# Editing a minibinder against Death-on-curing protein

Target, Death-on-curing protein from Microbacteriaceae: MSTRYVTVEEALQVIRAVHGGDPLTYIRDTVLLQFALARPAATLFGRDAYPDVHSKGAALLHSLLRNHALLDGNMRTGWVVCVLFFQLNGYEQRYDKDAQFDLILAVAAGEIEEIGAIARRLAVWFTAPQRDSGLSVSGSGNGSV

Starting binder, 63 residues: MSEEKFKLIVKILVLLMDAFYENKKNGGGNKKKEKKLDEFYEKFLTITSEEDAEELLEMVEEL

Here is the predicted structure of the unmutated complex.
Amino acid sequence: MSTRYVTVEEALQVIRAVHGGDPLTYIRDTVLLQFALARPAATLFGRDAYPDVHSKGAALLHSLLRNHALLDGNMRTGWVVCVLFFQLNGYEQRYDKDAQFDLILAVAAGEIEEIGAIARRLAVWFTAPQRDSGLSVSGSGNGSV
Amino acid sequence: MSEEKFKLIVKILVLLMDAFYENKKNGGGNKKKEKKLDEFYEKFLTITSEEDAEELLEMVEEL
Repeated sequence: MSTRYVTVEEALQVIRAVHGGDPLTYIRDTVLLQFALARPAATLFGRDAYPDVHSKGAALLHSLLRNHALLDGNMRTGWVVCVLFFQLNGYEQRYDKDAQFDLILAVAAGEIEEIGAIARRLAVWFTAPQRDSGLSVSGSGNGSV
Repeated sequence: MSEEKFKLIVKILVLLMDAFYENKKNGGGNKKKEKKLDEFYEKFLTITSEEDAEELLEMVEEL
């Protein structure tokens, strides 16, 4: 299944909810906003820079919290967009507001910069839905044969 | 997800997040409000219909 990414239109709805007004008036740099939303799909040398959904979500969160695309509300927007990213991909969420808040603050302050570290934290709270048949979701049965 | 449900979900999540952050910055002293926020977030996680979302939004807006 291909990854479903958060669109600019969807991010604008989040910004509207955060500020209560026209979202365009709260965007400092539309290019930075678009870059943050596109980062999860980035490729390096012909392959995904962020190969799994958690690393894609981590890249999204990191960019939104750090690149200052908005005049205000970067933390709230970044977290809400991140949550929506997982929801749009059918992920289940576990509630842990204190740990989630601590992650948001640490990333925004530059205390956690490694995408892998962020992704491991997100994986505690966002899990792919369970299936009835087998638990293998990788190439363990490698269908290329 | 419908556009209307999406807008409701977004607004609920933002309001809960704002309320939690405000309470936490005040030293987390309002435990009754924190317990309500936890209950509302658990309800948020179980929303399956637009009607459920509308009901929760009304409750959250009254905090």

All structures and binding outcomes here are computed predictions, and none has been measured at the bench.

## Step 1: F20->D

Predicted affinity following F20->D turns out far lower than for the starting design, which remains the reference (the best design so far). Binder F20 rests against target K97 and F101, whereas D20 reaches only K97. Binder Y41 also loses its hydrogen bond and packing with target Q93. In this sequence context, the lost packing plausibly accounts for the drop.

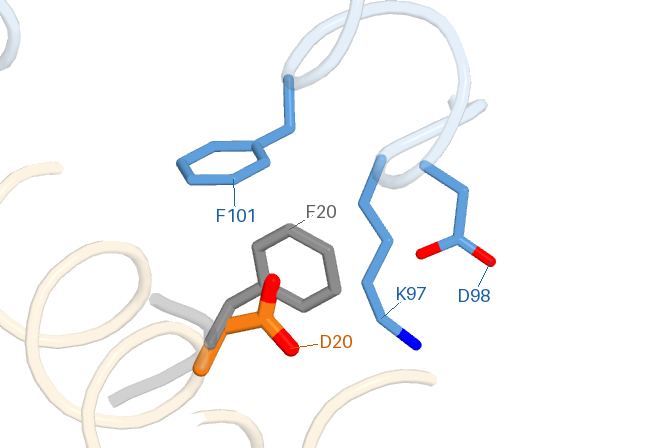
F20->D near target K97, D98 and F101, with the old side chain in gray, the new one in orange and target residues in blue. Throughout, dashed lines are the polar contacts of just the one model drawn; a bond that most other predictions lack is treated as absent in the text.

## Step 2: L45->V

L45->V likely favors complex formation, and the variant becomes the reference. On binder helix 2, L45 touches target Q93, while the shorter, branched valine meets both Q93 and Y95. Binder Y41 shifts from target Q93 to K97, binder F44 picks up target V83, and binder E34 stops packing against K97. The smaller side chain may let helix 2 settle more comfortably.

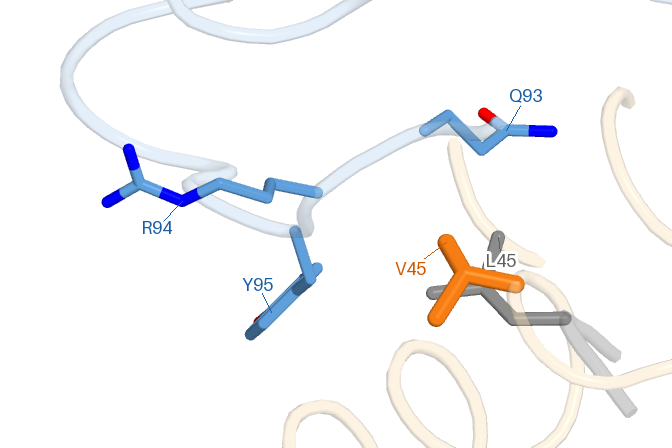
L45->V beside target Q93, R94 and Y95.

## Step 3: E3->L/V10->Y

Against the reference, E3->L/V10->Y is predicted to give a far poorer binder and is dropped. On binder helix 1, E3 only grazes target Q13, while V10 sits against target V14 and L84. The variant cannot be placed reliably on the target. Crowding by the large tyrosine is a reasonable guess, but the two edits are not separated.

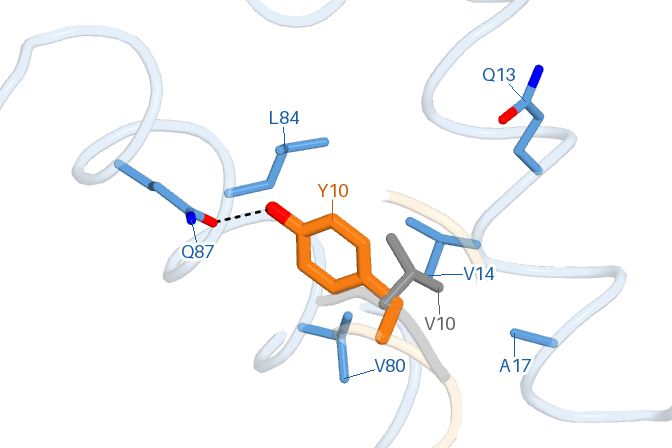
V10->Y among target Q13, V14, A17, V80, L84 and Q87.

## Step 4: F6->D

Modelling F6->D suggests much poorer binding, so the reference stands. The ring of binder F6 lies across target E10, Q13 and L84, and with aspartate no dependable bound arrangement emerges. The edit removes a broad nonpolar surface and would bring a negative charge near target E10, either of which could hurt.

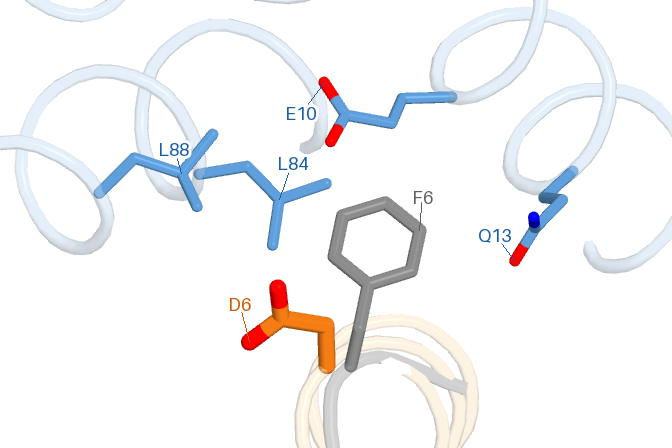
F6->D, with the variant overlaid on the earlier design's pose, near target E10, Q13, L84 and L88.

## Step 5: M1->R

The M1->R edit is expected to compromise affinity severely and is not kept. Binder M1, in the loop that begins the chain, leans on target Q87, while arginine finds no lasting partner. Binder F44 loses target V83, although binder V14 and Y21 gain contacts with target V80 and R76, respectively. Methionine may help seat this end of the binder, but the contacts hardly explain so large a drop.

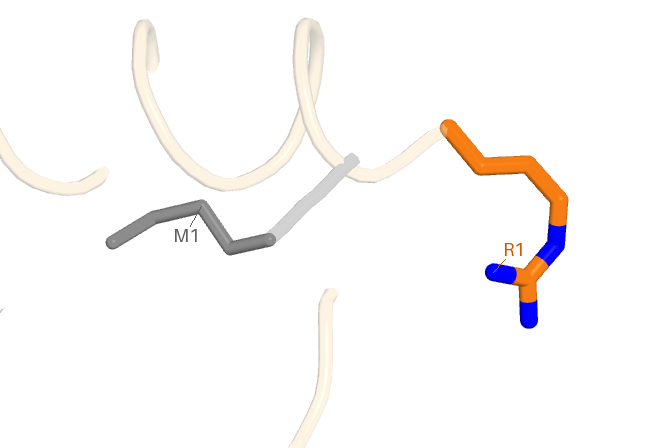
M1->R, with the old binder overlaid on the new pose and no target residue near enough to draw.

## Step 6: D18->N

Computed affinity following D18->N is about unchanged, and the reference keeps D18. The salt bridge from binder D18 to target R76 becomes a hydrogen bond from the neutral amide. Binder Y21 gains packing with R76, and binder K7 leaves target Q13. A polar partner for this arginine appears to be enough, even without a charge.

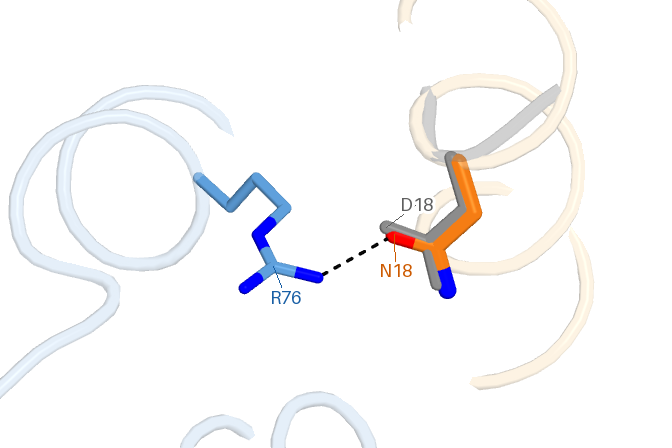
D18->N next to target R76.

## Step 7: M1->Q/V45->K

M1->Q/V45->K likely disfavors complex formation strongly, and both edits are discarded. Binder Q1 does not maintain the contact with target Q87, and binder K45 merely brushes target Q93, where valine meets both Q93 and Y95. Binder Y41 and F44 lose target K97 and V83, while binder L13 gains target L84. Either edit could be responsible, though the result resembles the loss of M1 in step 5.

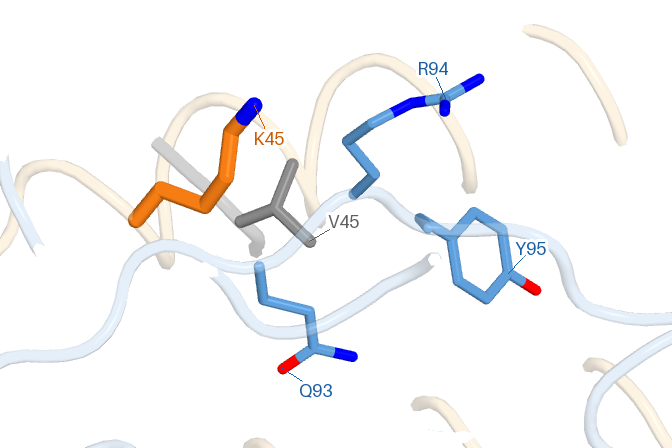
V45->K beside target Q93, R94 and Y95.

## Step 8: I9->T/F44->S

I9->T/F44->S is predicted to leave the binder much poorer than the reference, which stays. Binder position 9 only skims target L84 and Q87 with either residue. Binder F44 presses against target V83, whereas serine makes just a glancing contact with Q87. Binder V14 gains target V80. Both edits replace hydrophobic side chains with smaller polar ones, which could weaken the interface or the packing between the binder's helices.

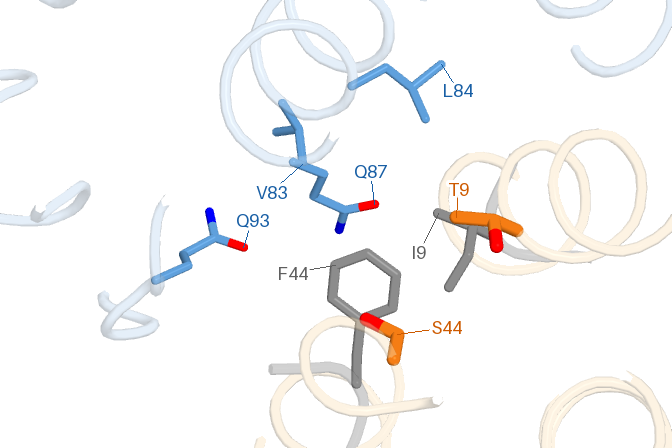
I9->T/F44->S near target V83, L84, Q87 and Q93.

## Step 9: K7->L

Modelling K7->L suggests essentially unchanged binding, so K7 stays. Lysine and leucine both lie against target Q13 from this helix 1 position. The contact probably uses the carbon portion of the side chain and has little need for the charge.

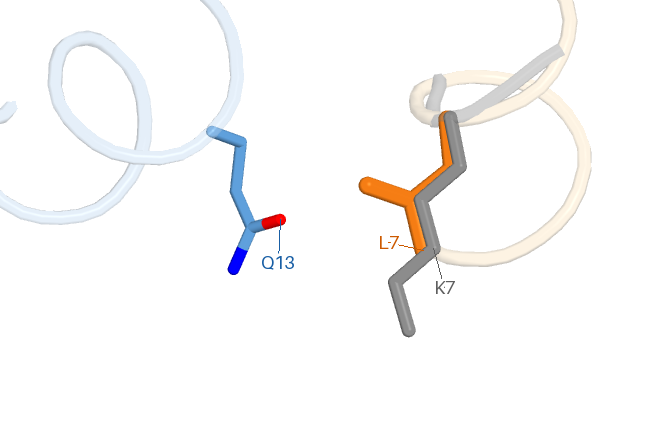
K7->L against target Q13.

## Step 10: K24->L

The K24->L edit sharply reduces predicted affinity and is dropped. Binder K24 does two jobs, pairing its charge with target D98 and laying its chain against target F101. Leucine preserves only the F101 contact. Among other shifts, binder Y41 and F44 come away from target K97 and V83. The missing salt bridge is the most direct explanation.

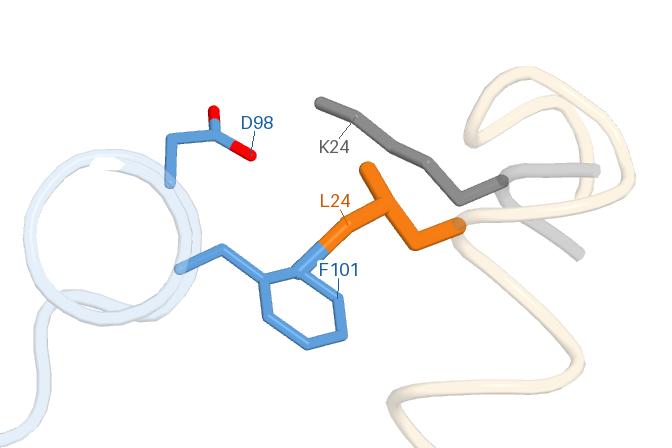
K24->L near target D98 and F101.

## Step 11: Y21->I

Modelled affinity following Y21->I turns out higher, making this the new reference, with V45 carried along. Binder Y21 touches target F101, while isoleucine reaches both F101 and R76. Binder L37 also gains target K97, although binder F44 loses target V83. A compact hydrophobic side chain may fit better between the phenyl ring and the arginine's carbon chain.

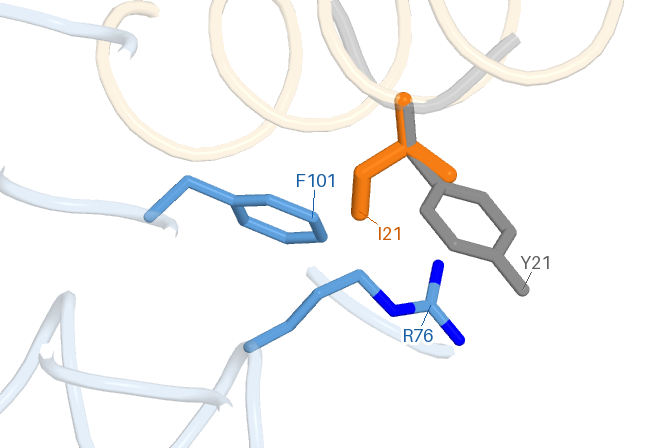
Y21->I near target R76 and F101.

## Step 12: V10->Q/E34->D

V10->Q/E34->D likely disfavors complex formation and is not kept. Binder Q10 still meets target V14 and L84, and adds Q13. Binder D34, like E34, forms a salt bridge with target K97 while lying near the negative D98. Placing a polar amide on a nonpolar patch is the likelier cost, although a contribution from the shorter acid cannot be excluded.

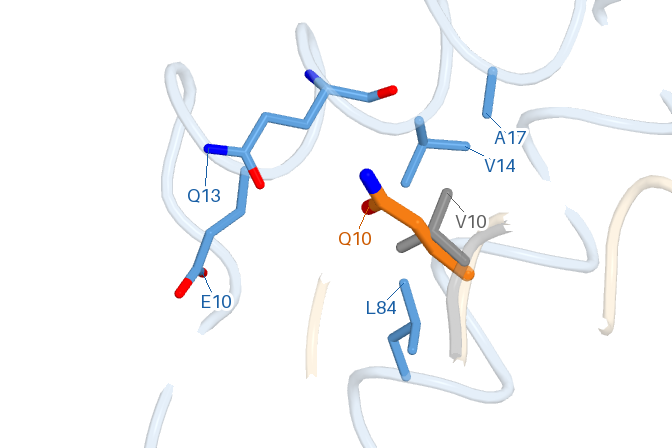
V10->Q among target E10, Q13, V14, A17 and L84.

## Step 13: V45->S

V45->S is predicted to bind about as well as the reference, which retains valine. Binder V45 now rests on target Q93 alone, and serine makes only faint contact with Q93 and Y95. Taken with step 2, this suggests that a small side chain suits the position and need not be hydrophobic.

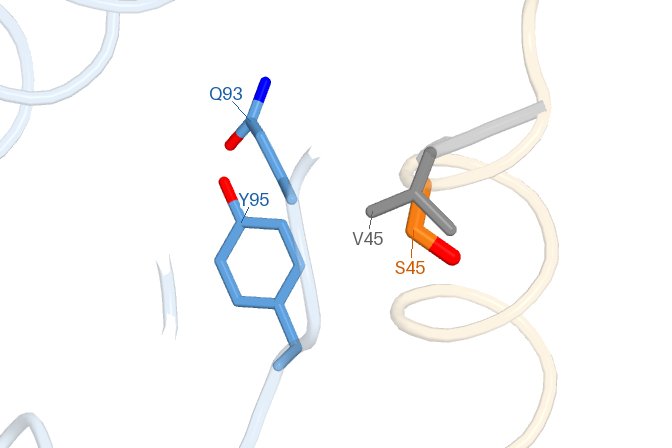
V45->S beside target Q93 and Y95.

## Step 14: V14->Y

Modelling V14->Y suggests far poorer binding, and the edit is discarded. Binder V14 nestles against target A17, V18 and V80, all small nonpolar residues on helices. With tyrosine, the prediction settles on no convincing complex. The ring is probably too bulky for surfaces that approach this closely.

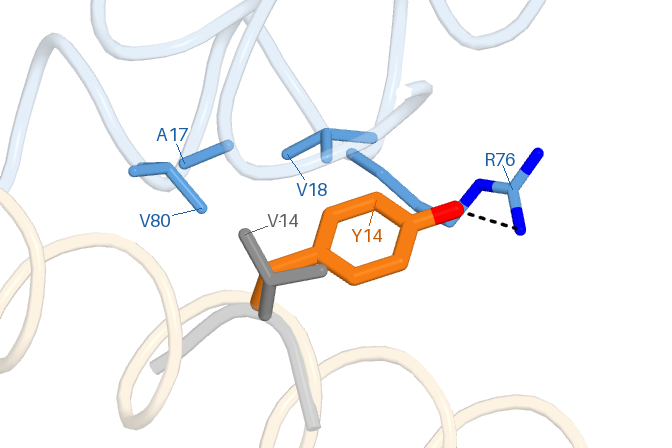
V14->Y among target A17, V18, R76 and V80.

## Step 15: K7->S

The K7->S edit is expected to spare affinity, and the reference is unchanged. Serine gives up the steady contact that binder K7 makes with target Q13. Since lysine, leucine and serine fare alike, that contact seems to contribute little.

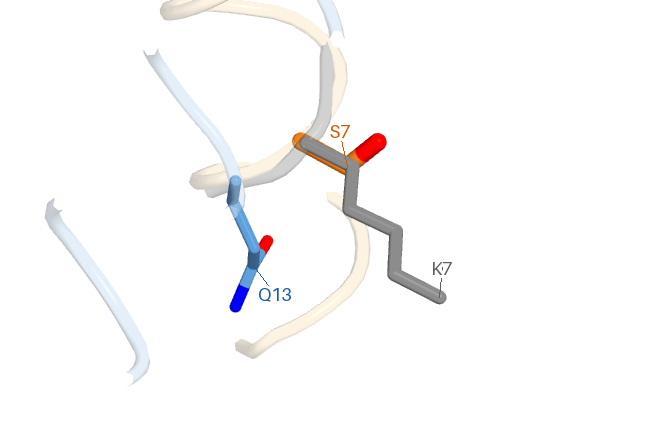
K7->S near target Q13.

## Step 16: Y41->F

Predicted affinity following Y41->F comes out about the same, so Y41 stays. Either ring packs against target Y95 and K97. Binder D38 gains a hydrogen bond to Y95, binder E42 touches the same residue, and binder F44 regains target V83, without a clear net benefit. The ring appears to do the work here, with the hydroxyl dispensable.

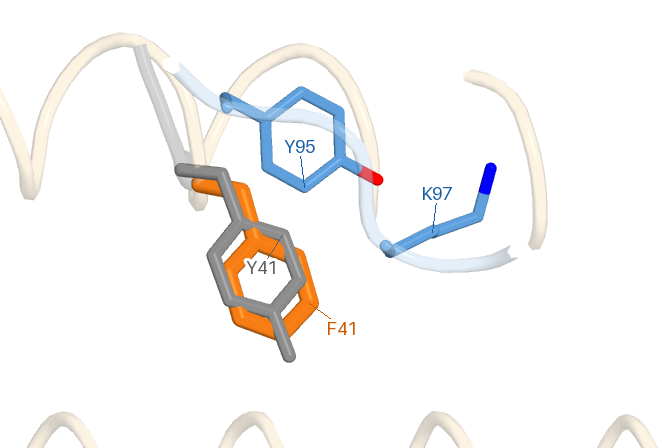
Y41->F against target Y95 and K97.

## Step 17: D18->N/F20->D

D18->N/F20->D likely favors complex formation, and both edits join V45 and I21 in the reference. Binder N18 hydrogen-bonds to target R76 in place of the salt bridge. Binder F20 covers target K97, D98 and F101, while D20 packs only against K97 and sits near the like-charged D98. Binder F44 recovers target V83.

These contacts do not readily explain the gain. Alone, D18->N is neutral in step 6 and F20->D is strongly unfavorable in step 1, but both are tested there on earlier sequences. Perhaps I21 now covers target F101 well enough to make the ring unnecessary, or removing the charge at binder position 18 offsets the new one at 20. Neither edit can take the credit by itself.

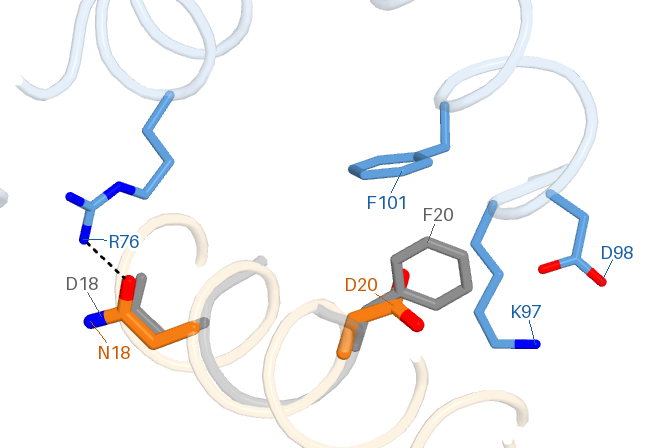
D18->N/F20->D near target R76, K97, D98 and F101.

## Step 18: L13->E

Against the reference, L13->E is predicted to give a much poorer binder and is dropped. Binder E13 still touches target V80 and V83, as leucine does. Binder V10 and F44 lose target L84 and V83, while binder V14 gains V80. Holding a carboxylate against two valines probably strips away its water without offering a polar partner in return.

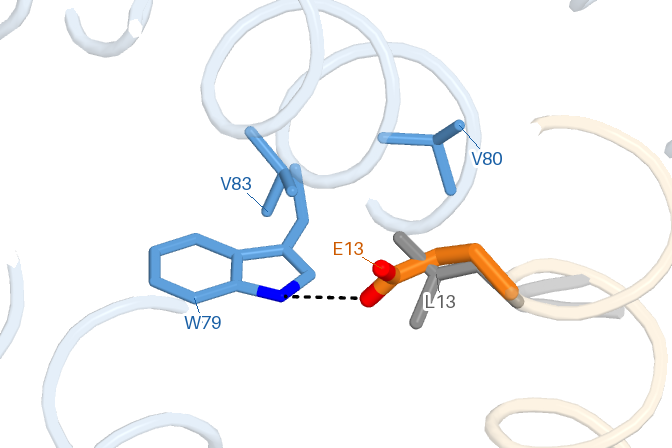
L13->E against target W79, V80 and V83.

## Step 19: N23->E

Modelling N23->E suggests little change in binding, and the reference keeps N23. Neither residue at this helix 1 position makes a persistent contact with the target. Binder E34 is no longer close to the like-charged target D98, but this brings no evident advantage.

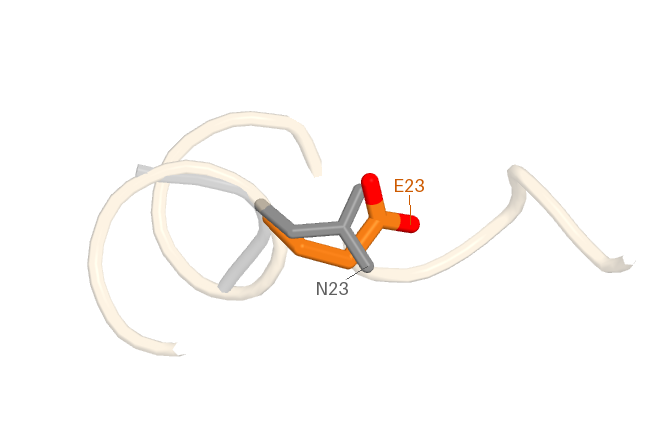
N23->E, with no target residue close enough to show.

## The final design

The best design overall is the reference from step 17, carrying D18->N/F20->D/Y21->I/L45->V. It is predicted to bind far better than the starting design, and its interface is modelled with confidence.

Final binder: MSEEKFKLIVKILVLLMNADIENKKNGGGNKKKEKKLDEFYEKFVTITSEEDAEELLEMVEEL

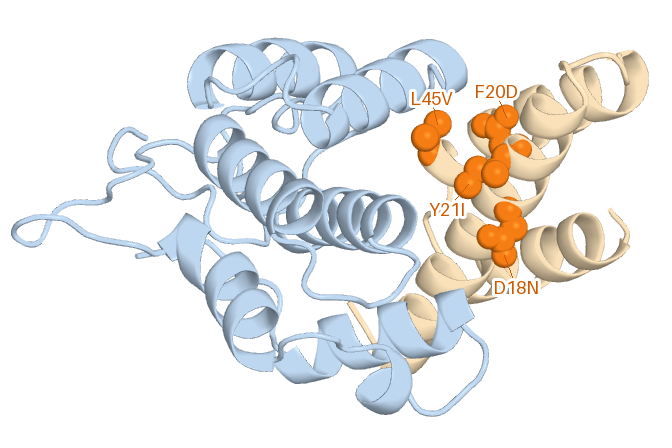
The whole final complex, with the target in pale blue, the binder in pale orange and the side chains that differ from the start as orange spheres.

## What this target wants from a binder

The predictions favor a closely fitted nonpolar face on binder helix 1. F6 spans target E10, Q13 and L84, V10 meets target V14 and L84, L13 covers target V80 and V83, and V14 sits against target A17 and V18. Binder M17 continues this face onto target R76 and W79, though it is never varied. Avoid acids at binder positions 6 and 13 and a bulky ring at 14. Tyrosine and glutamine at 10 also look unfavorable, on evidence from paired edits only.

Further along helix 1, the predictions favor isoleucine at 21 against target R76 and F101, a polar partner for R76 at 18, and lysine at 24 to pair with target D98. Leucine is a poor substitute for that lysine. Binder position 20 depends on context: aspartate is costly in the starting sequence, yet belongs to the best design alongside N18, I21 and V45.

On helix 2, binder E34 and D38 form salt bridges with target K97, and either tyrosine or phenylalanine at 41 serves against target Y95 and K97. Position 45 does well with a small residue, valine or serine. It is prudent to keep binder M1, although it makes no steady contact in the final complex, and to avoid making I9 and F44 small and polar together. Binder positions 7 and 23 accept the replacements tried with little change in predicted binding.